The target is leucyl/phenylalanyl-tRNA--protein transferase from Yersinia pseudotuberculosis serotype O:3.

Target sequence: MRVTQLSSQSFIFPSPELALREPNGLLALGGDLTAPRLLAAYQRGIFPWFNPGEMILWWSPDPRAVLFPEDLHISRSMRRFIRHCPYRFTLNHAFADVISACATERDEGTWIGRDVQQAYCQLHALGHAHSLEVWLENELVGGLYGVAVGAVFCGESMFSRADNASKSALMVFCHHFTQHGGELIDCQVLNAHTASLGAVEIPRNFFLQQLSQLQFSPLPAECWLPQSLNFSSAMQ

Starting minibinder sequence: MKKIEEMNKEEKIEAIEKIIDKTYKSEEEKEMRYRQLQIILRKSKSTFDLNELYNMFMRKYKEKQ

The predicted pose of the binder on its target:
Amino acid sequence: MRVTQLSSQSFIFPSPELALREPNGLLALGGDLTAPRLLAAYQRGIFPWFNPGEMILWWSPDPRAVLFPEDLHISRSMRRFIRHCPYRFTLNHAFADVISACATERDEGTWIGRDVQQAYCQLHALGHAHSLEVWLENELVGGLYGVAVGAVFCGESMFSRADNASKSALMVFCHHFTQHGGELIDCQVLNAHTASLGAVEIPRNFFLQQLSQLQFSPLPAECWLPQSLNFSSAMQ
Amino acid sequence: MKKIEEMNKEEKIEAIEKIIDKTYKSEEEKEMRYRQLQIILRKSKSTFDLNELYNMFMRKYKEKQ
């Protein structure tokens, strides 16, 4: 089946069921990284991923990796670490620094390019993309960022420069997100790190059904205000 | 041989468990997939979601043949 080339004149995407099996999830090419286009994609379970300087590629893989926040796995060693955690956590204090750090933590030859960073900073300025920051004293040592679509958070990337920084970020994020009505974290493709934290693969159609309902469950605005965050009290 | 779509809920669960057992060798791998089944059962609003899960595991089984 041939891959759709997107029109510059509309934000319409083909059905995710038309995505290729090889390479898994390739659905469309071209278009742009404007905020309306990106939002239309995330609302349909579609995300961009491509090499800097090359054509934009749009993906909806099957299976899809997700984390249900209630299934977050916290290891014994991580519970021990939490009791004496040296980190501070903030939300939406340093989005540009977080996405930039994620770009340098990617595998060689696969980079979050300047155009992607600019596009997602625009989404952040418009209130659609969000970051969690992990600080050791005044140093940014970890974080994550993603796009919110109602009660779904599409996690784009995370980085860690100190022990347990990205794991701590996800734990603090899951607690905060759930408290404000968040229900699902989209992980796109499963990796060993997110799997160790409780992410699983589910059928794409099941993910899309969840997304179709949850995107209409908006979170209160205070969920995303710049603020300090902490581990849940249940974690002590 | 009954198609997955023609099975009732309990038959679908059994079929999924059987294809997991056929596809994965270690008990650790099987336990991970049984956990995936329990998540779908908890979150699903329709037995159609079990068809999708079965087809996901069947595809993996065929790839390993």

All structures and binding effects described here are computed predictions, and none is an experimental measurement.

## Trial 1: positions 45 and 53

In the model, K45->L/L53->F renders the binder far less sticky toward the target than the parent, meaning the best design so far, here the starting one. Loop residue 45 trades a hydrogen bond to target Q213 for a nonpolar contact with target F206. In helix 3, the larger F53 keeps target P203 and also reaches I202 and F206. Meanwhile, binder I40 and K43 lose target F206, and binder I39 loses target V200. The new side chains may be displacing helix 2 from this hydrophobic patch, and neither is kept.

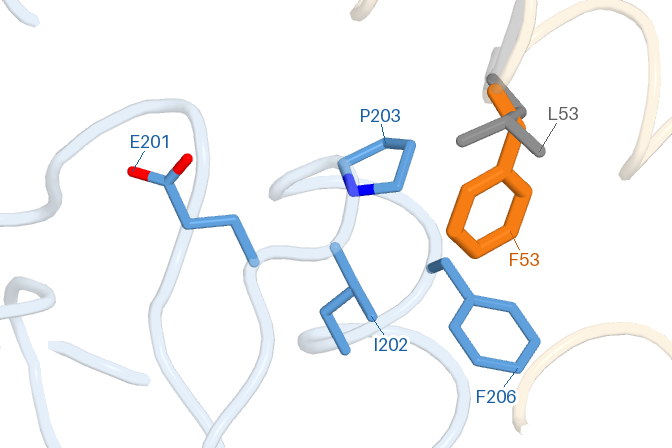
L53->F beside target E201, I202, P203 and F206, with the old side chain gray, the new one orange and target residues blue. The close-ups each come from a single predicted structure, whose polar contacts are dashed; some don't hold up in repeat predictions, and the text doesn't count them.

## Trial 2: positions 56 and 59

Predicted binding after M56->W/R59->N is reduced, so the parent stays. Binder M56 lies against target P63, I202 and P203; tryptophan keeps the prolines and hydrogen bonds to target D62, but gives up I202. Binder N59 removes a positive charge close to target R21 and now only grazes that residue. Some contacts appear elsewhere, but binder E52 and L53 lose target P203, and binder D49 loses target F206. One reading is that the bulky indole props helix 3 away from the surface, though the substitutions are not tested separately.

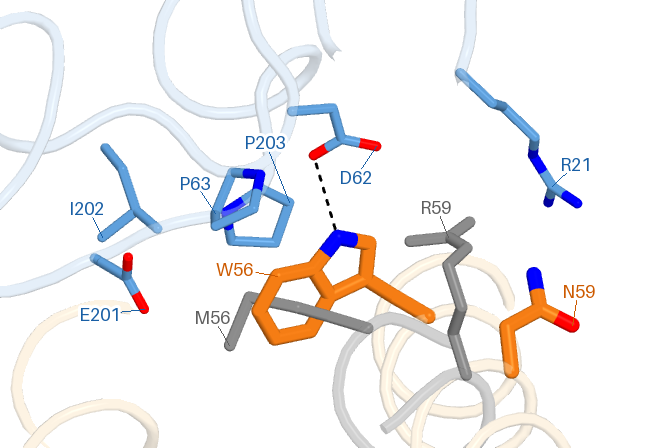
M56->W/R59->N with target R21, D62, P63, I202 and P203.

## Trial 3: positions 44 and 56

The binder bearing S44->W/M56->I is predicted to underperform the parent by a wide margin and is dropped. Loop residue S44 only brushes target F206, whereas W44 leans on target P203. The shorter, branched I56 no longer reaches target I202. The binder shifts on the target: its Q36 moves a hydrogen bond from the backbone of target E201 to that of A199, its I40 leaves target F206, and its R42 loses the salt bridge to target E70. That rearrangement probably costs more than the tryptophan contact supplies.

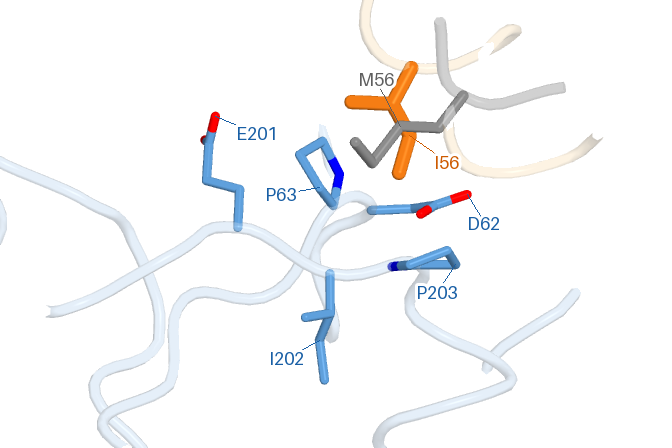
M56->I among target D62, P63, E201, I202 and P203.

## Trial 4: positions 39, 44, 52 and 53

Judged against the parent, I39->N/S44->I/E52->Q/L53->F confers greatly diminished predicted binding and is discarded. Binder I39 covers target F68 and V200, a nonpolar surface that the polar N39 abandons. I44 finds no lasting partner, Q52 hydrogen bonds to the backbone of target F206 instead of to N205, and F53 again spreads over target I202, P203 and F206. The binder shifts, and its I40 and R42 lose target F206 and E70, respectively. Both designs containing F53 separate I40 from that ring, which suggests crowding without proving it.

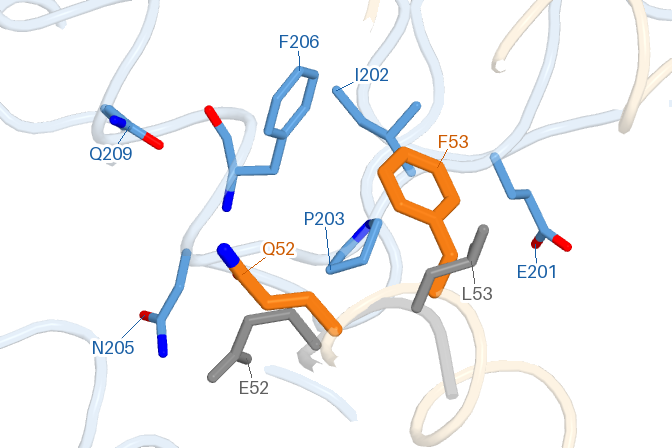
E52->Q/L53->F near target I202, P203, N205, F206 and Q209.

## Trial 5: positions 45 and 48

As modelled, K45->Q/F48->M leaves the binder about as sticky toward the target as before, and the parent is retained. Glutamine preserves the hydrogen bond from position 45 to target Q213, so that contact seems to need a polar group but no charge. Binder position 48 has no persistent target contact with either side chain.

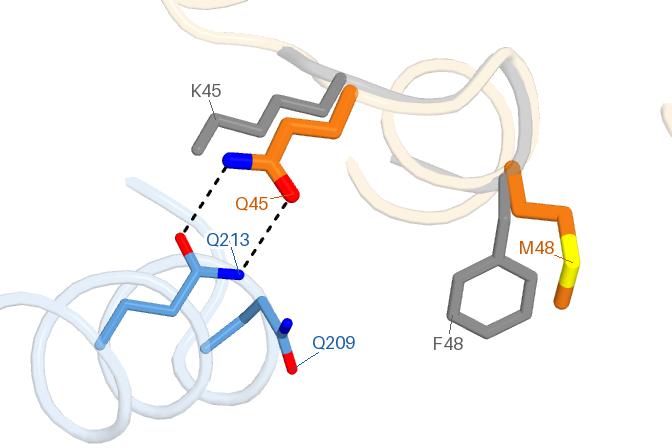
K45->Q/F48->M with target Q209 and Q213.

## Trial 6: positions 40, 42, 49 and 59

Computed binding after I40->L/R42->F/D49->M/R59->Y is sharply reduced, and the set is dropped. The variant cannot be placed reliably on the target, so only the old contacts can be read. In the parent, I40 and D49 touch target F206, R59 lies against target R21, and R42 forms salt bridges with target E70 and D71. Phenylalanine cannot pair with those carboxylates, a plausible cost, but any of the substitutions may contribute.

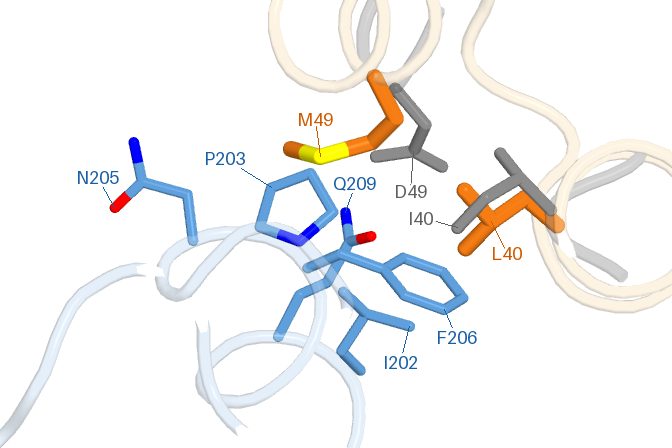
I40->L/D49->M with target I202, P203, N205, F206 and Q209.

## Trial 7: position 43

The binder bearing K43->N falls far short of the parent in predicted binding, so lysine stays. K43 rests its long side chain on target F68 and F206 while its amine forms a salt bridge with target E70. Asparagine still touches the rings but, being neutral, loses the salt bridge. With no other substitution present, this points to the charge pair as an important part of the interface.

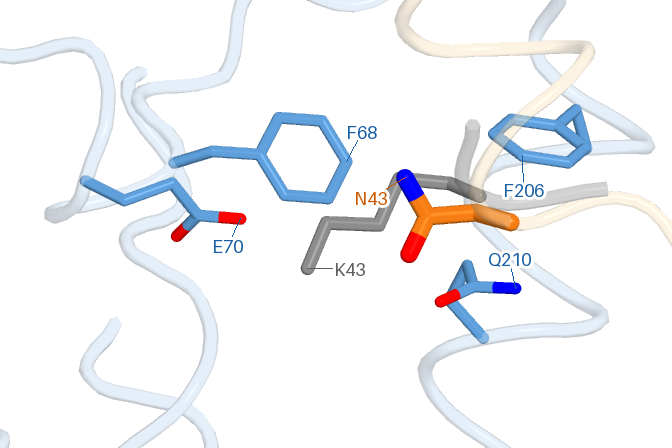
K43->N beside target F68, E70, F206 and Q210.

## Trial 8: position 47

Relative to the parent, T47->N confers diminished predicted binding and is not kept. Neither side chain steadily touches the target, and the contacts gained elsewhere, including binder M32 with target L190 and A195, do not explain the decline. An effect on the start of the binder's helix 3 is possible.

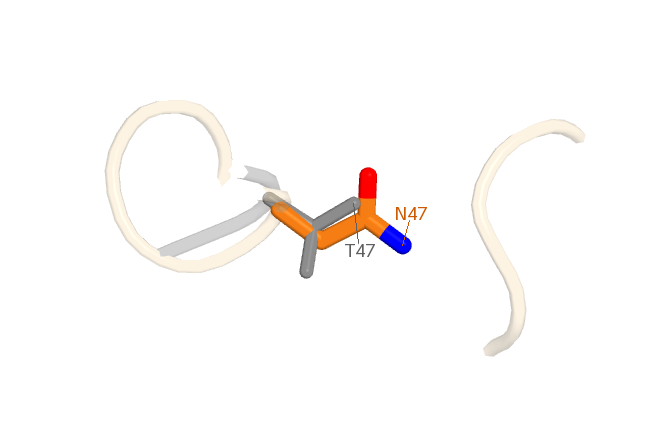
T47->N, with no target residue close enough to draw.

## Trial 9: position 36

In the prediction, Q36->E renders the binder stickier toward the target, and this variant becomes the parent. Q36, in helix 2, sits against target V200 and hydrogen bonds to the backbone of target E201. The similarly sized glutamate keeps the V200 contact but shows no such hydrogen bond in this model, while binder M56 gains contact with target E201. These changes do not clearly account for the benefit of adding a negative charge beside an acidic target residue.

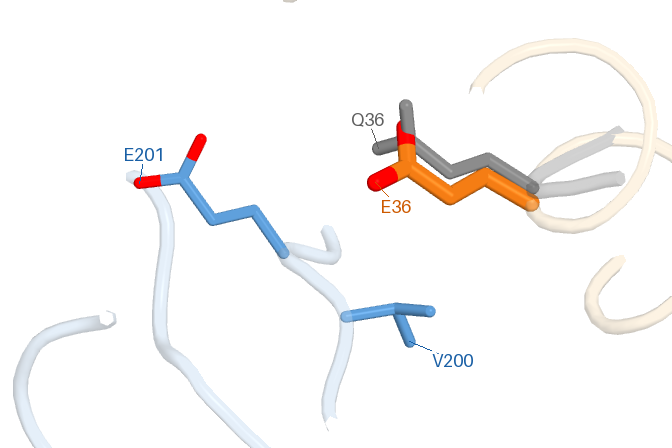
Q36->E next to target V200 and E201.

## Trial 10: positions 49 and 61

Predicted binding after D49->N/Y61->K is essentially unchanged, so the E36 parent stands. In helix 3, N49 keeps the aspartate's contact with target F206 and adds a hydrogen bond to target Q209. Binder position 61 stays out of the interface. The new bond may be offset by losses in helix 2, where I39 parts from target D71 and I40 from target I202.

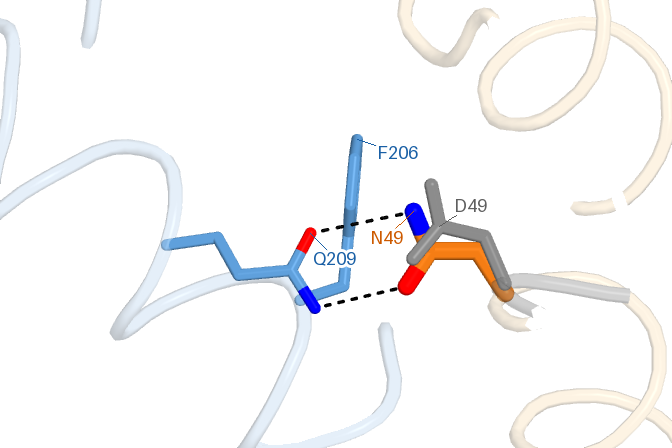
D49->N beside target F206 and Q209.

## Trial 11: positions 39 and 55

The binder bearing I39->V/N55->Y slightly outperforms the parent in predicted binding, and both substitutions join E36 in the new parent. I39 touches target F68, D71 and V200, while the smaller but still hydrophobic valine retains only F68. Binder position 55 has no stable target contact before or after. The contacts do not explain the small gain, and it cannot be assigned to either substitution.

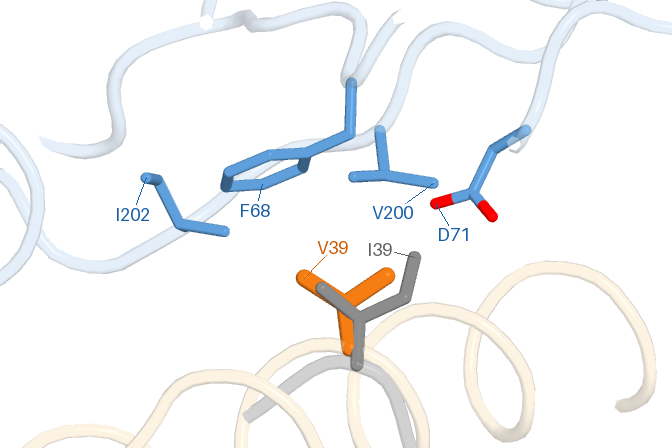
I39->V with target F68, D71, V200 and I202.

## Trial 12: positions 36 and 49

Judged against the parent, E36->D/D49->N confers much weaker modelled binding and is discarded. In the current parent, E36 touches target V200 and E201 and does hydrogen bond to the E201 backbone, despite their like charges. Aspartate keeps only V200, perhaps for lack of reach. N49 loses steady contact with the target, and binder F48 moves onto target F206 as binder I40 and K43 leave it. The salt bridge from binder R42 to target E70 also breaks. Either substitution could drive this rearrangement.

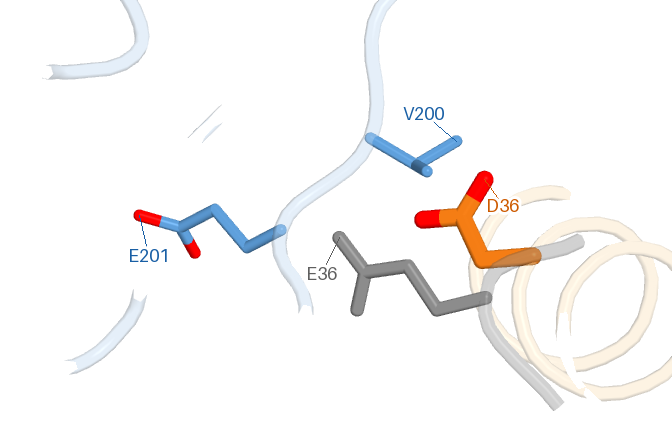
E36->D next to target V200 and E201.

## Trial 13: position 26

In the model, S26->D makes the binder neither appreciably more nor less sticky toward the target, and the parent stays. This loop position has no lasting target contact as either serine or aspartate, which fits the outcome. Elsewhere, binder R42 settles against target E70, and binder R59 loses its packing with target R21.

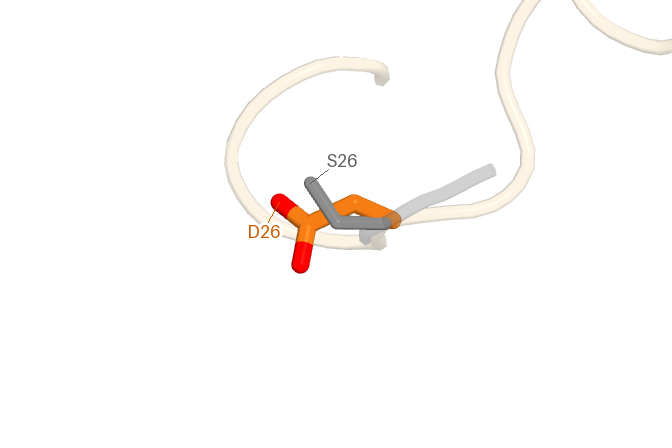
S26->D, with no target residue near enough to show.

## Trial 14: positions 26 and 49

Computed binding after S26->D/D49->N is greatly reduced, and the pair is dropped. D26 remains outside the interface. As in trial 12, N49 disengages and binder F48 takes up contact with target F206; binder E36 and M56 also stop resting on target E201. Since S26->D alone is neutral, the loss probably comes from D49->N in this background or from the combination.

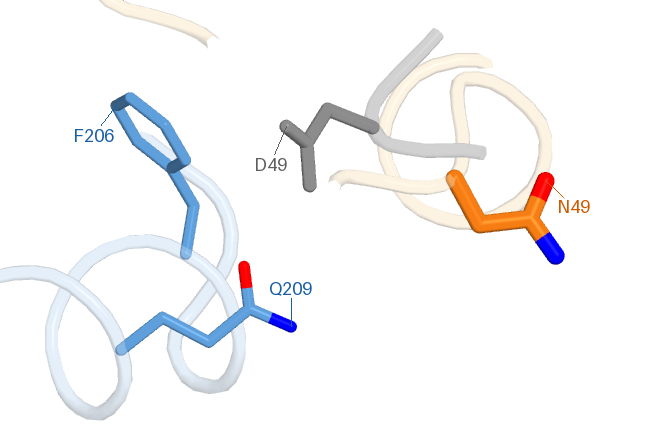
D49->N with target F206 and Q209.

## Trial 15: position 44

The binder bearing S44->A is predicted to underperform the parent, so serine stays. Both side chains only skim target F206. Binder R35 picks up target V200, but binder R42 loses its salt bridge to target E70. The serine hydroxyl may help shape the loop and so position the end of helix 2, an inference consistent with the poor results of the designs carrying W44 and I44.

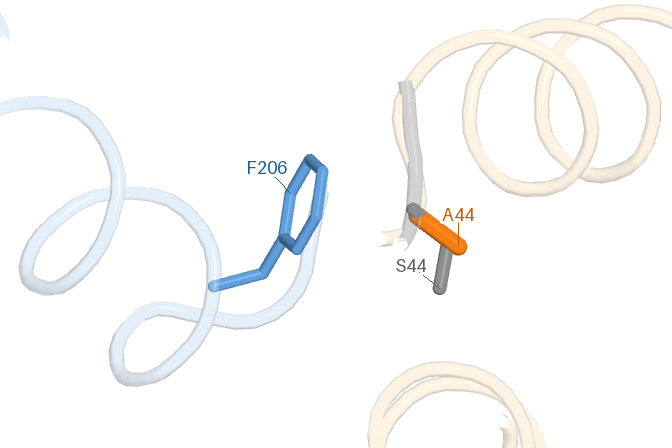
S44->A beside target F206.

## Trial 16: positions 36, 47, 57 and 60

Compared with the parent, E36->Q/T47->S/F57->L/K60->E confers diminished predicted binding and is not kept. The parent's K60 forms a salt bridge with target E201, and E60 replaces that attraction with neighboring negative charges. Q36 keeps the hydrogen bond to the target E201 backbone but loses target V200, and binder L53 and M56 lose target P203 and E201, respectively. Binder positions 47 and 57 stay clear of the target. The charge reversal and the undoing of trial 9 are both plausible causes.

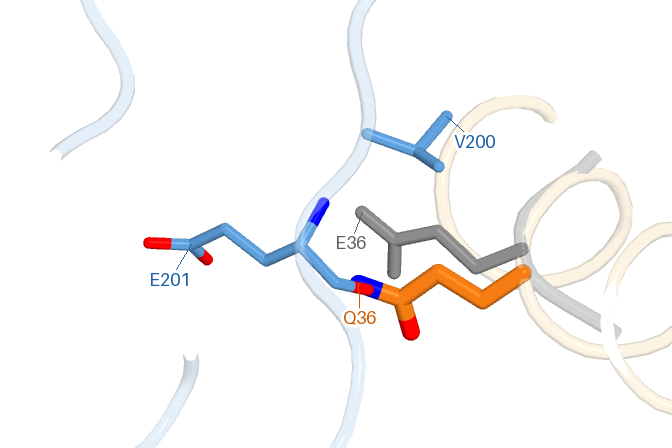
E36->Q next to target V200 and E201.

## Trial 17: positions 6, 26, 49 and 61

As modelled, E6->D/S26->D/D49->N/Y61->K renders the binder slightly stickier toward the target, and the whole set is kept. Here N49 stays on target F206 and hydrogen bonds to target Q209, as in trial 10. Binder R33 gains a salt bridge with target E201, and binder M32 and S44 settle against target L190 and F206, respectively, although binder I40 loses target I202. Binder positions 6, 26 and 61 make no steady target contact. Only E6->D and Y61->K separate this design from that of trial 14, so one or both appear to help indirectly, in a way the contacts do not reveal.

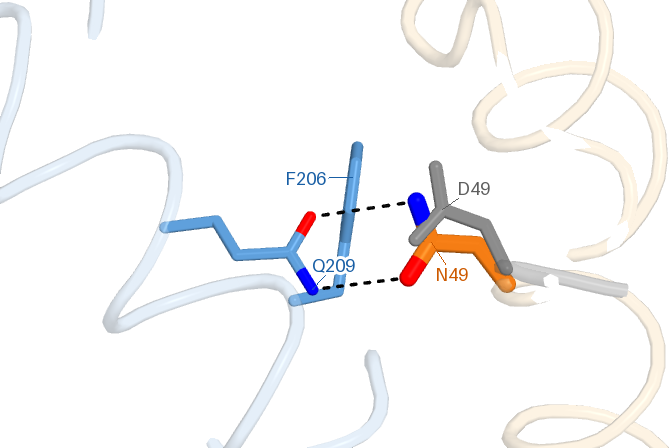
D49->N near target F206 and Q209.

## The resulting design

The best design overall is that of trial 17, carrying E6->D/S26->D/Q36->E/I39->V/D49->N/N55->Y/Y61->K. Its predicted binding is far better than that of the starting design, and its interface is modelled with confidence.

Final sequence: MKKIEDMNKEEKIEAIEKIIDKTYKDEEEKEMRYRELQVILRKSKSTFNLNELYYMFMRKKKEKQ

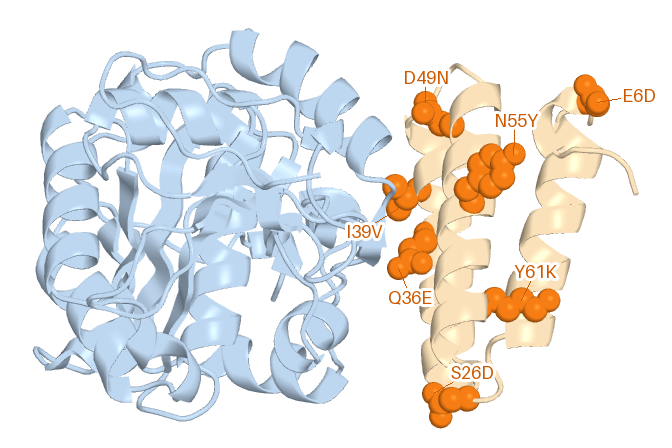
The whole final complex, with the target pale blue, the binder pale orange and side chains that differ from the start as orange spheres.

## What the target wants

The predictions favor a binder that covers the target's nonpolar F68, P203 and F206 with moderately sized side chains and pairs positive charges with the nearby acids. In binder helix 2, V39 and I40 supply the hydrophobic cover, while R42 pairs with target E70 and D71, and K43 with E70. The evidence for a long, basic side chain is clearest at position 43. At binder position 36, glutamate is favored over glutamine, and the design with aspartate fares badly. Target E201 takes a backbone hydrogen bond from binder E36 and salt bridges from binder R33 and K60.

In helix 3, the favored designs keep L53 on target P203, a flexible M56 across target P63, I202 and P203, and E52 hydrogen bonded to target N205. Binder N49 depends on its background: designs in which it reaches target F206 and Q209 hold level or improve slightly, and those in which it disengages do far worse.

The predictions disfavor removing the charge of binder K43, replacing S44 with a nonpolar residue, or putting asparagine at 47. Less certainly, since they appear only in combinations, they also disfavor aromatic bulk at binder positions 42, 53 and 56, a polar residue at 39 and an acid at 60. New contacts do not compensate in any design that pulls binder I40 off target F206 or separates binder R42 from target E70.